Engineer: The target is Redoxin, possibly a single domain of it: MSSLFRRNATKASRTPQTSKAPQTPTAPQDRHVTLIRKPGCHLCDDAQAVIEKVCGDLGVPWEKKDITQDPQLHDQYWEQIPVVLVDGEQHTFWRVNEERLRKALTE

The starting binder is a nanobody: QLQLVESGGGLVQAGGSLRLSCTASGSIAEMGWFRQGPGKEREFVASIDWSDGSTYYVDSVKGRFTISRDNAKNTLYLQMNSLKSEDTAVYYCAAKSADYYDYKPHWGKGTRVTVSS

The two are predicted to dock like this:
């Protein structure tokens, strides 16, 4: 059964399930992970290693963005780095848990 | 809202020790310490996962600083030994809430540590 909900359109629920019914996960190649980081950041190196492993295993594309190259990113994220976005939505910050990231990408 | 109250800062001679405390009012997923030295950006020092007790340290404090917790008191500690002048900073308690819908970092007001040579 292919997923009918390829885009993240569900909203506004206070429950862990933010849609009216459990949503079938989007195929991994349709997902995207963004790491917001800076150079010389040990927490960022640790987060990147987890993302590389999980995204490599799952075939999920990912990218990193350097807050020192973008004043707007710096203003928004400097207290939280590293920040991990899944499909443009904040998943976690500081430390990244491998199992939770896998779950967010497959469920 | 999650509230964090630090204590334990002060003036200490190089080679000395201090113990910082931070009490949280609310449910915690992770707590830690950041610091901001004169003219520097706030930097990570150490953290502890509240569920399994896993600890993480920046290299410059490994072997000198120990992070710990008391779940019953909802309190975080940082034991700082063998203090150096470069440890001079305002130390901020930091937390992630266990509340599913609270996505932001929570910060204390900071406690000043001054290490004199």

Where do they meet?

Analyst: Mainly at the target's strand from Gln90 to Phe93 and the loop residues Trp94 and Arg95 that follow. Binder Phe34, Ala94, Lys96, Pro105 and Trp107 gather around Trp94, while binder Glu41 and Arg42 form salt bridges with target Lys38 and Glu79. Numbering is sequential along each chain, with no antibody scheme. All structures and outcomes here come from comparing computer predictions of the interface, and none is measured.

Engineer: Each round is compared with the baseline, the best design so far. What does E30K do?

Analyst: Binder Glu30 only grazes target Arg95. The mutation ranks far worse, and the model cannot place the binder reliably. A positive lysine may be repelled by that arginine.

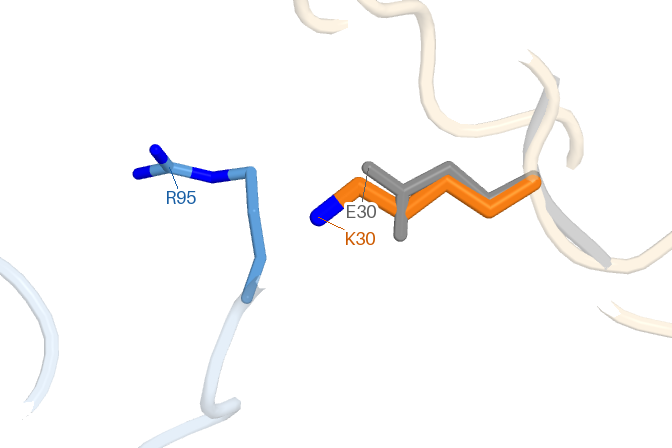
E30K overlaid on the baseline pose near target Arg95, with the old side chain gray, the new one orange and target residues blue. The close-ups each come from a single predicted structure, whose polar contacts are dashed; the text follows the consensus of the predictions, so the two can differ.

Engineer: What about Y56D with P105V?

Analyst: Binder Tyr56 rests against target Arg95, and binder Pro105 against target Gln80, Phe93 and Trp94. The pair is far less likely to bind, by the model. No dependable pose emerges, and either mutation could be responsible.

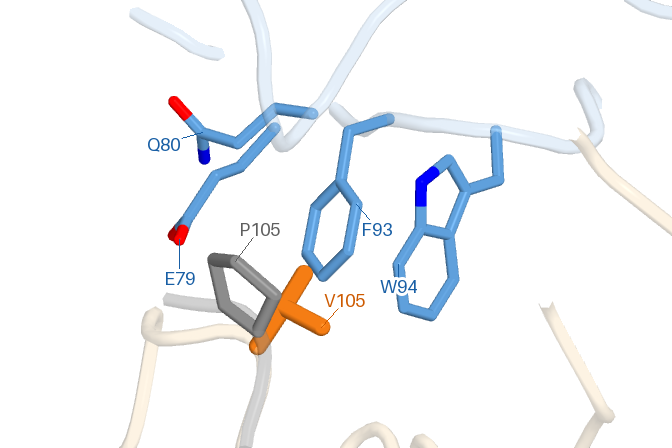
P105V overlaid on the baseline pose, with target Glu79, Gln80, Phe93 and Trp94.

Engineer: And P105Y alone?

Analyst: Replacing that same proline beside target Phe93 and Trp94 ranks far worse. The binder's placement becomes uncertain, perhaps because tyrosine is too bulky for the space proline fills.

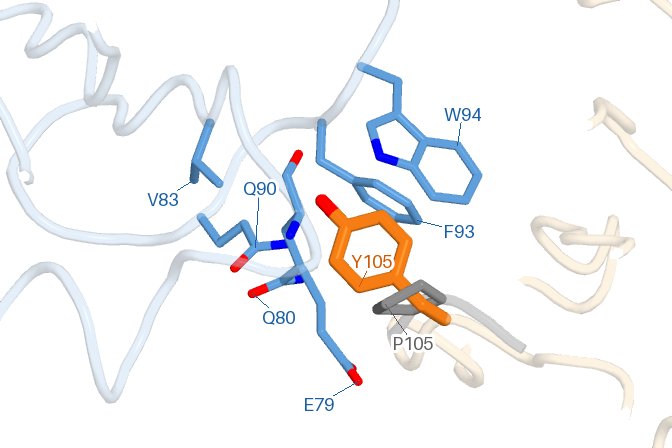
P105Y overlaid on the baseline pose, near target Gln80, Gln90, Phe93 and Trp94.

Engineer: How do K96W and Y103T fare together?

Analyst: Binder Lys96 hydrogen-bonds to target Thr92 and the Phe93 backbone, and lies along Phe93 and Trp94. Binder Tyr103 has a backbone hydrogen bond to target Gln90. This variant ranks far worse, with no trustworthy pose. Losing the lysine's bonds is a plausible cause, but this round cannot separate the mutations.

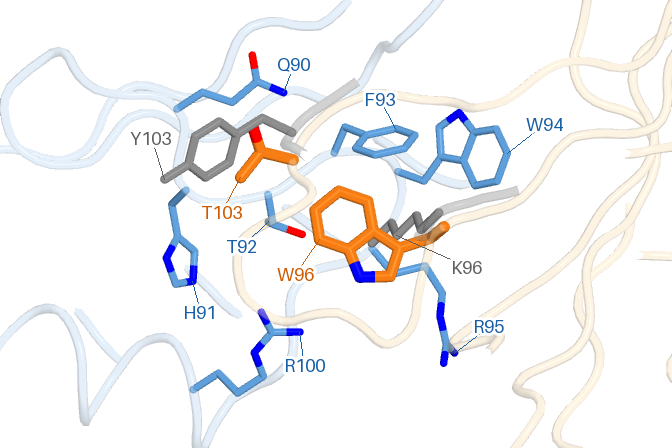
K96W and Y103T with target Gln90 through Arg95 and Arg100.

Engineer: What happens with E30Q and A95I?

Analyst: Binder Glu30 and Ala95 only brush target Arg95 and Trp94, respectively. The result ranks worse. In a shifted pose, Gln30 meets both target residues and hydrogen-bonds to the Arg95 backbone, while Ile95 stays marginal. Binder Tyr56 gains a hydrogen bond to Arg95, but binder Glu41 loses its salt bridge and binder Trp107 comes off Trp94. The losses may outweigh the gains.

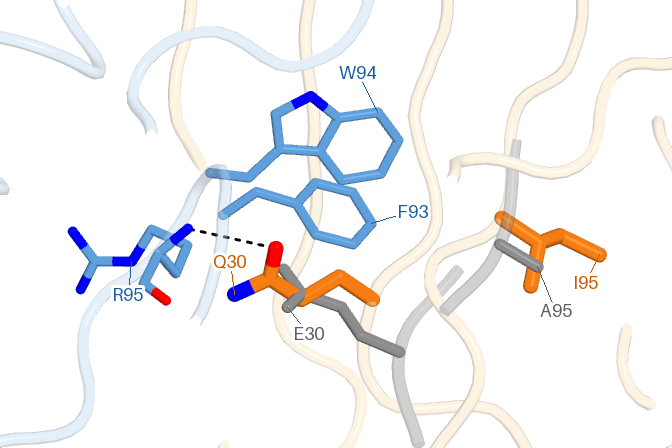
E30Q and A95I beside target Phe93, Trp94 and Arg95.

Engineer: What does K96D do?

Analyst: It reverses the charge of the lysine bonded to target Thr92 and Phe93. By the model, binding is less likely, and no clear pose forms. Aspartate is probably too short, and it cannot donate those hydrogen bonds.

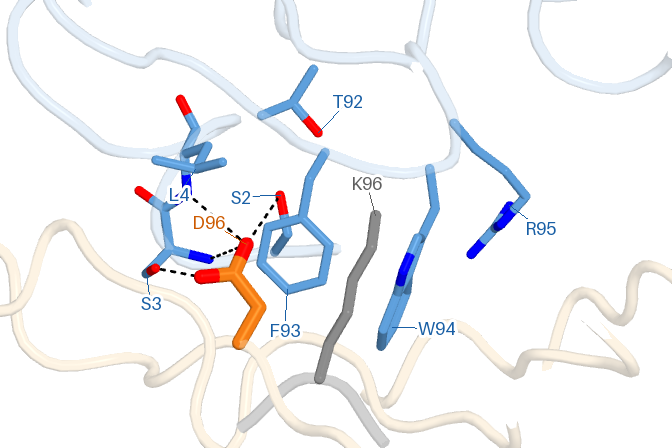
K96D with target Ser2 through Leu4 and Thr92 through Arg95.

Engineer: And P105I?

Analyst: The proline against target Gln80, Phe93 and Trp94 becomes isoleucine, and the design ranks worse. Its pose is unresolved, suggesting that hydrophobicity alone does not replace proline's shape.

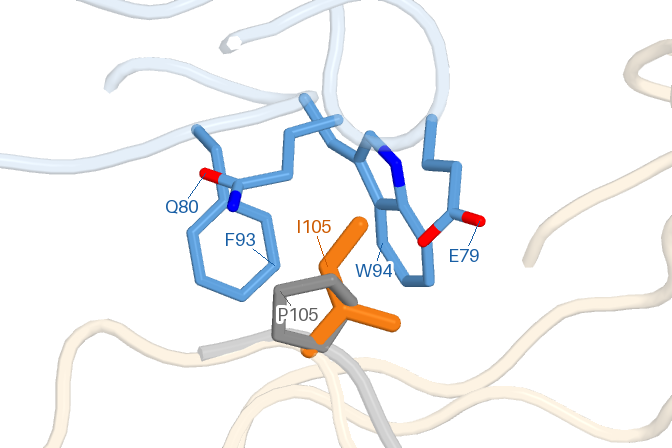
P105I beside target Glu79, Gln80, Phe93 and Trp94.

Engineer: What about K96W by itself?

Analyst: This swaps out the lysine on the target strand while keeping binder Tyr103. It ranks far worse and has no reliable placement, so K96W is enough to account for the earlier result with Y103T. A rigid aromatic ring presumably cannot mimic lysine's slender reach and charged tip.

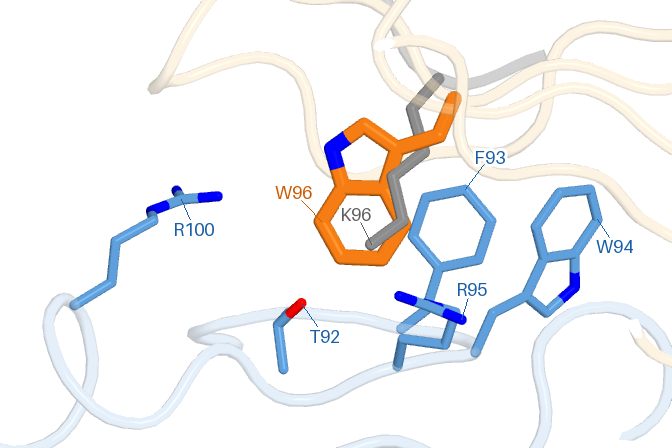
K96W with target Thr92 through Arg95 and Arg100.

Engineer: How about Y56F with P105K?

Analyst: Binder Tyr56 leans on target Arg95, and binder Pro105 on target Gln80, Phe93 and Trp94. The model finds this pair far less likely to bind and offers no firm pose. The earlier proline replacements make P105K the suspect, though Y56F is not isolated.

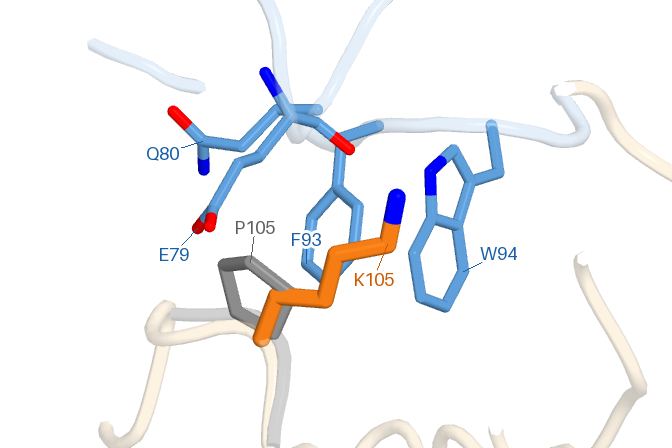
P105K overlaid on the baseline pose, with target Glu79, Gln80, Phe93 and Trp94.

Engineer: What does Y101E change?

Analyst: Binder Tyr101 lies against target Arg14. The ranking stays about level, so the baseline is kept. The pose shifts and Glu101 finds no lasting partner, which suggests the tyrosine's contact is dispensable.

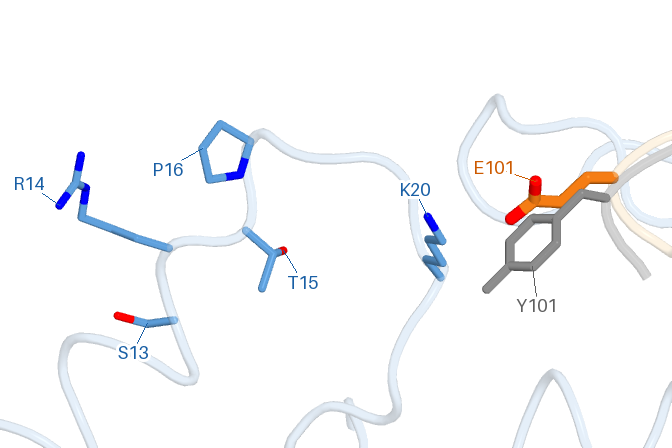
Y101E with target Ser13 through Pro16 and Lys20.

Engineer: And S47Q with P105L?

Analyst: Binder Ser47 just reaches target Arg95, while binder Pro105 nestles against target Gln80, Phe93 and Trp94. The combination ranks far worse, leaving the pose in doubt. Losing proline could explain it, and the effect of S47Q remains unknown.

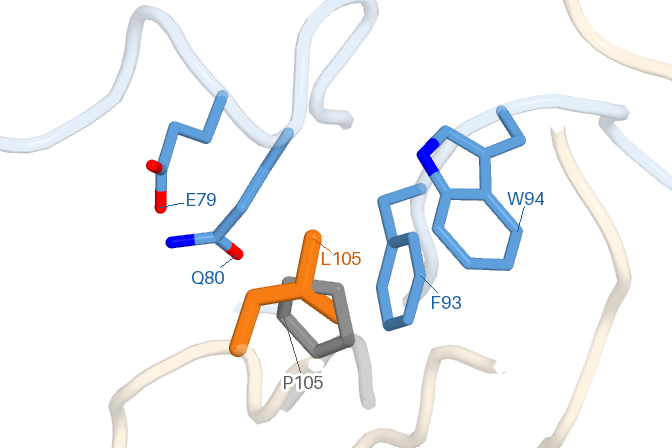
P105L beside target Glu79, Gln80, Phe93 and Trp94.

Engineer: What about S47D with Y56D?

Analyst: Both old residues face target Arg95, Ser47 faintly and Tyr56 closely. This pair ranks better and becomes the baseline. The pose shifts, and Asp47 forms a salt bridge with Arg95. Asp56 touches and hydrogen-bonds to target His42, though it sits near the like charge of target Asp46. Binder Glu30 also gains contact with target Trp94, binder Phe44 with His42, and binder Ser54 hydrogen-bonds to Arg95. The salt bridge is a plausible contributor, but neither mutation is isolated.

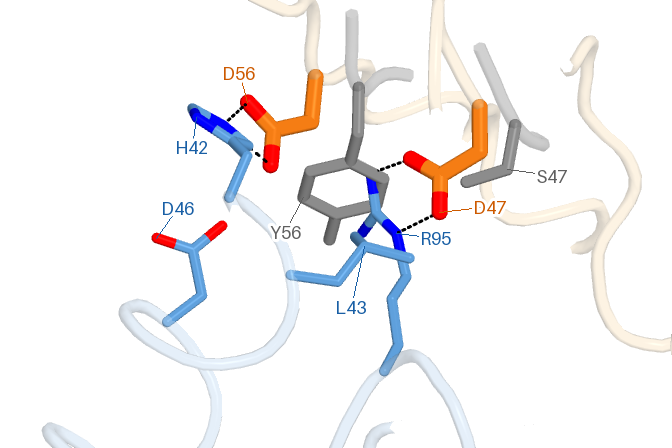
S47D and Y56D with target His42, Leu43, Asp46 and Arg95.

Engineer: On that baseline, what does P105M do?

Analyst: Binder Pro105 still sits against target Gln80, Phe93 and Trp94. With methionine, predicted binding is far less likely, and the model settles on no pose. Even a flexible hydrophobic chain seems unable to stand in for the compact ring.

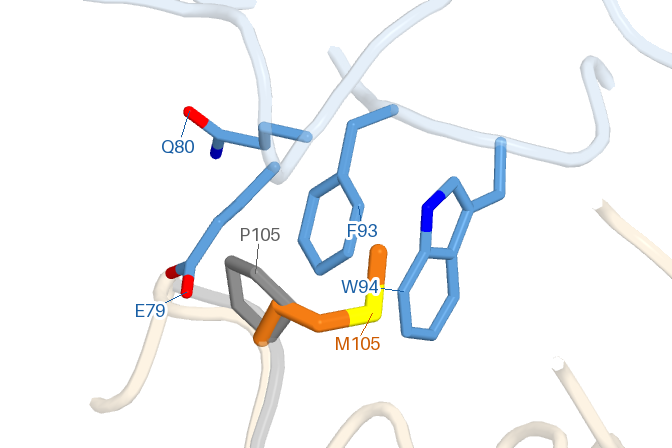
P105M overlaid on the baseline pose, with target Glu79, Gln80, Phe93 and Trp94.

Engineer: And Y103L?

Analyst: In this baseline, binder Tyr103 makes backbone hydrogen bonds to target Gln80 and Gln90. Leucine ranks better and is carried forward. It keeps those bonds and adds packing against Gln90, although binder Asp56 loses its packing with target His42. The smaller side chain may fit the target strand more snugly.

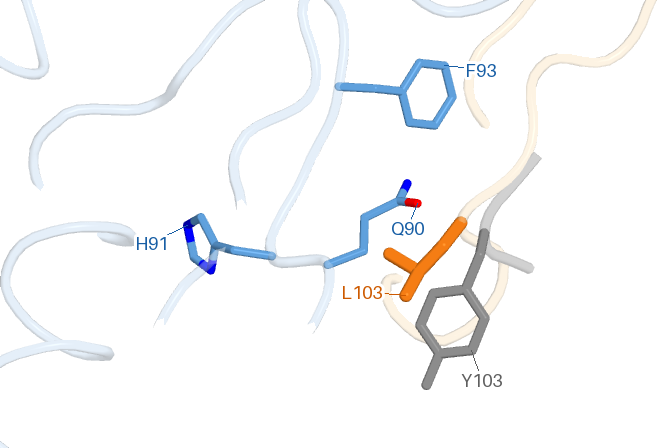
Y103L beside target Gln90, His91 and Phe93.

Engineer: How do K96T and L103Y fare?

Analyst: Binder Lys96 now bonds to target Thr92 and the backbones of Phe93 and Arg95, and binder Leu103 holds target Gln80 and Gln90. Changing both ranks far worse, with no credible pose. Since Tyr103 is tolerated in earlier baselines, threonine's short reach is the likelier main cause.

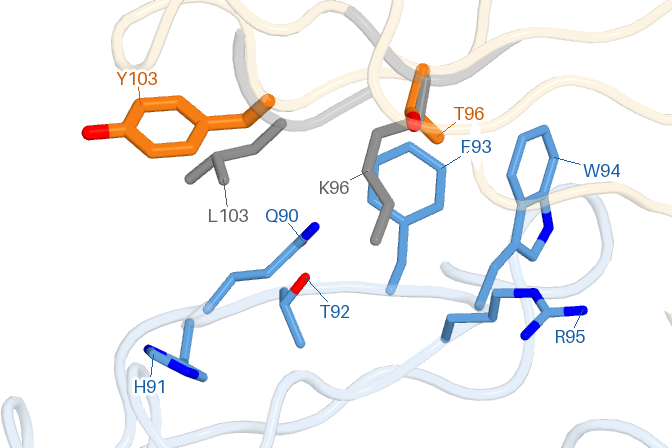
K96T and L103Y overlaid on the baseline pose, with target Gln90 through Arg95.

Engineer: What about K104N with P105G?

Analyst: Binder Lys104 skims target Gln80 and Phe93, whereas binder Pro105 presses on both and on Trp94. This variant is far less likely to bind, by the model. Asn104 remains peripheral, Gly105 hardly reaches the proline's partners, and binder Leu103 loses its packing with target Gln90. Glycine probably leaves a gap and loosens the loop, though K104N may contribute.

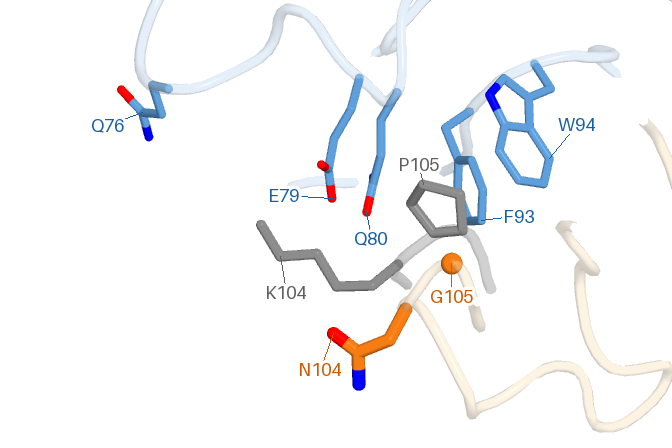
K104N and P105G with target Gln76, Glu79, Gln80, Phe93 and Trp94.

Engineer: What does D56I do?

Analyst: Binder Asp56 sits close to target Asp46, another negative charge. Isoleucine ranks far better and joins the baseline. It nestles among target His42, Leu43, Asp46 and Arg95. Binder Asp47 gains contact with Leu43, binder Asp49 with Arg95, and binder Glu41 hydrogen-bonds to target His74, while binder Trp107 leaves target Trp94. The likely benefit is trading charge repulsion for nonpolar packing against the target helix.

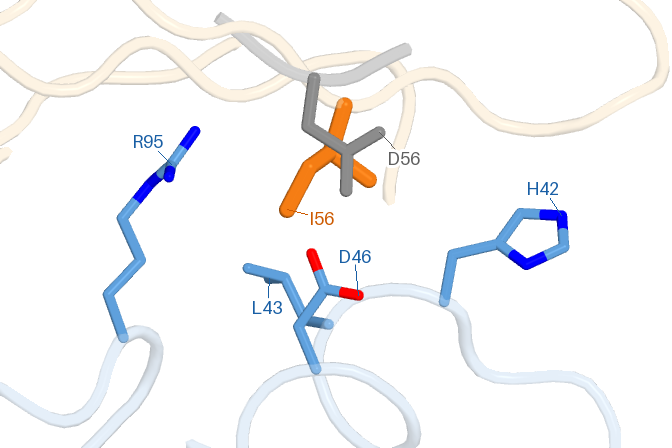
D56I with target His42, Leu43, Asp46 and Arg95.

Engineer: Which design is best overall?

Analyst: The one carrying S47D, Y56I and Y103L relative to the start. It ranks far better than the starting nanobody, and its predicted interface is confident. Its sequence is: QLQLVESGGGLVQAGGSLRLSCTASGSIAEMGWFRQGPGKEREFVADIDWSDGSTIYVDSVKGRFTISRDNAKNTLYLQMNSLKSEDTAVYYCAAKSADYYDLKPHWGKGTRVTVSS

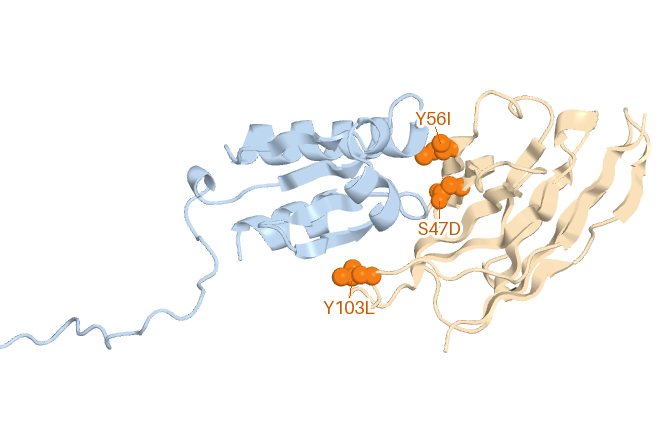
The whole final complex, with the target pale blue, the binder pale orange and side chains that differ from the start as orange spheres.

Engineer: So what does this target want from a binder?

Analyst: The predictions favor keeping binder Lys96 and Pro105 against target Phe93 and Trp94. Lysine offers a long chain ending in a hydrogen-bond donor, and proline a compact, rigid ring. Every variant replacing either ranks worse, usually by a lot.

Around that core, they favor an acidic partner for target Arg95, as binder Asp47 provides, although that mutation is never tested alone. They also favor branched hydrophobic side chains: isoleucine at binder position 56 against the helix, and leucine at 103 against target Gln90. Binder position 101 appears more forgiving. They disfavor a positive charge at binder position 30 near target Arg95 and, compared with isoleucine, a negative one at 56 beside target Asp46.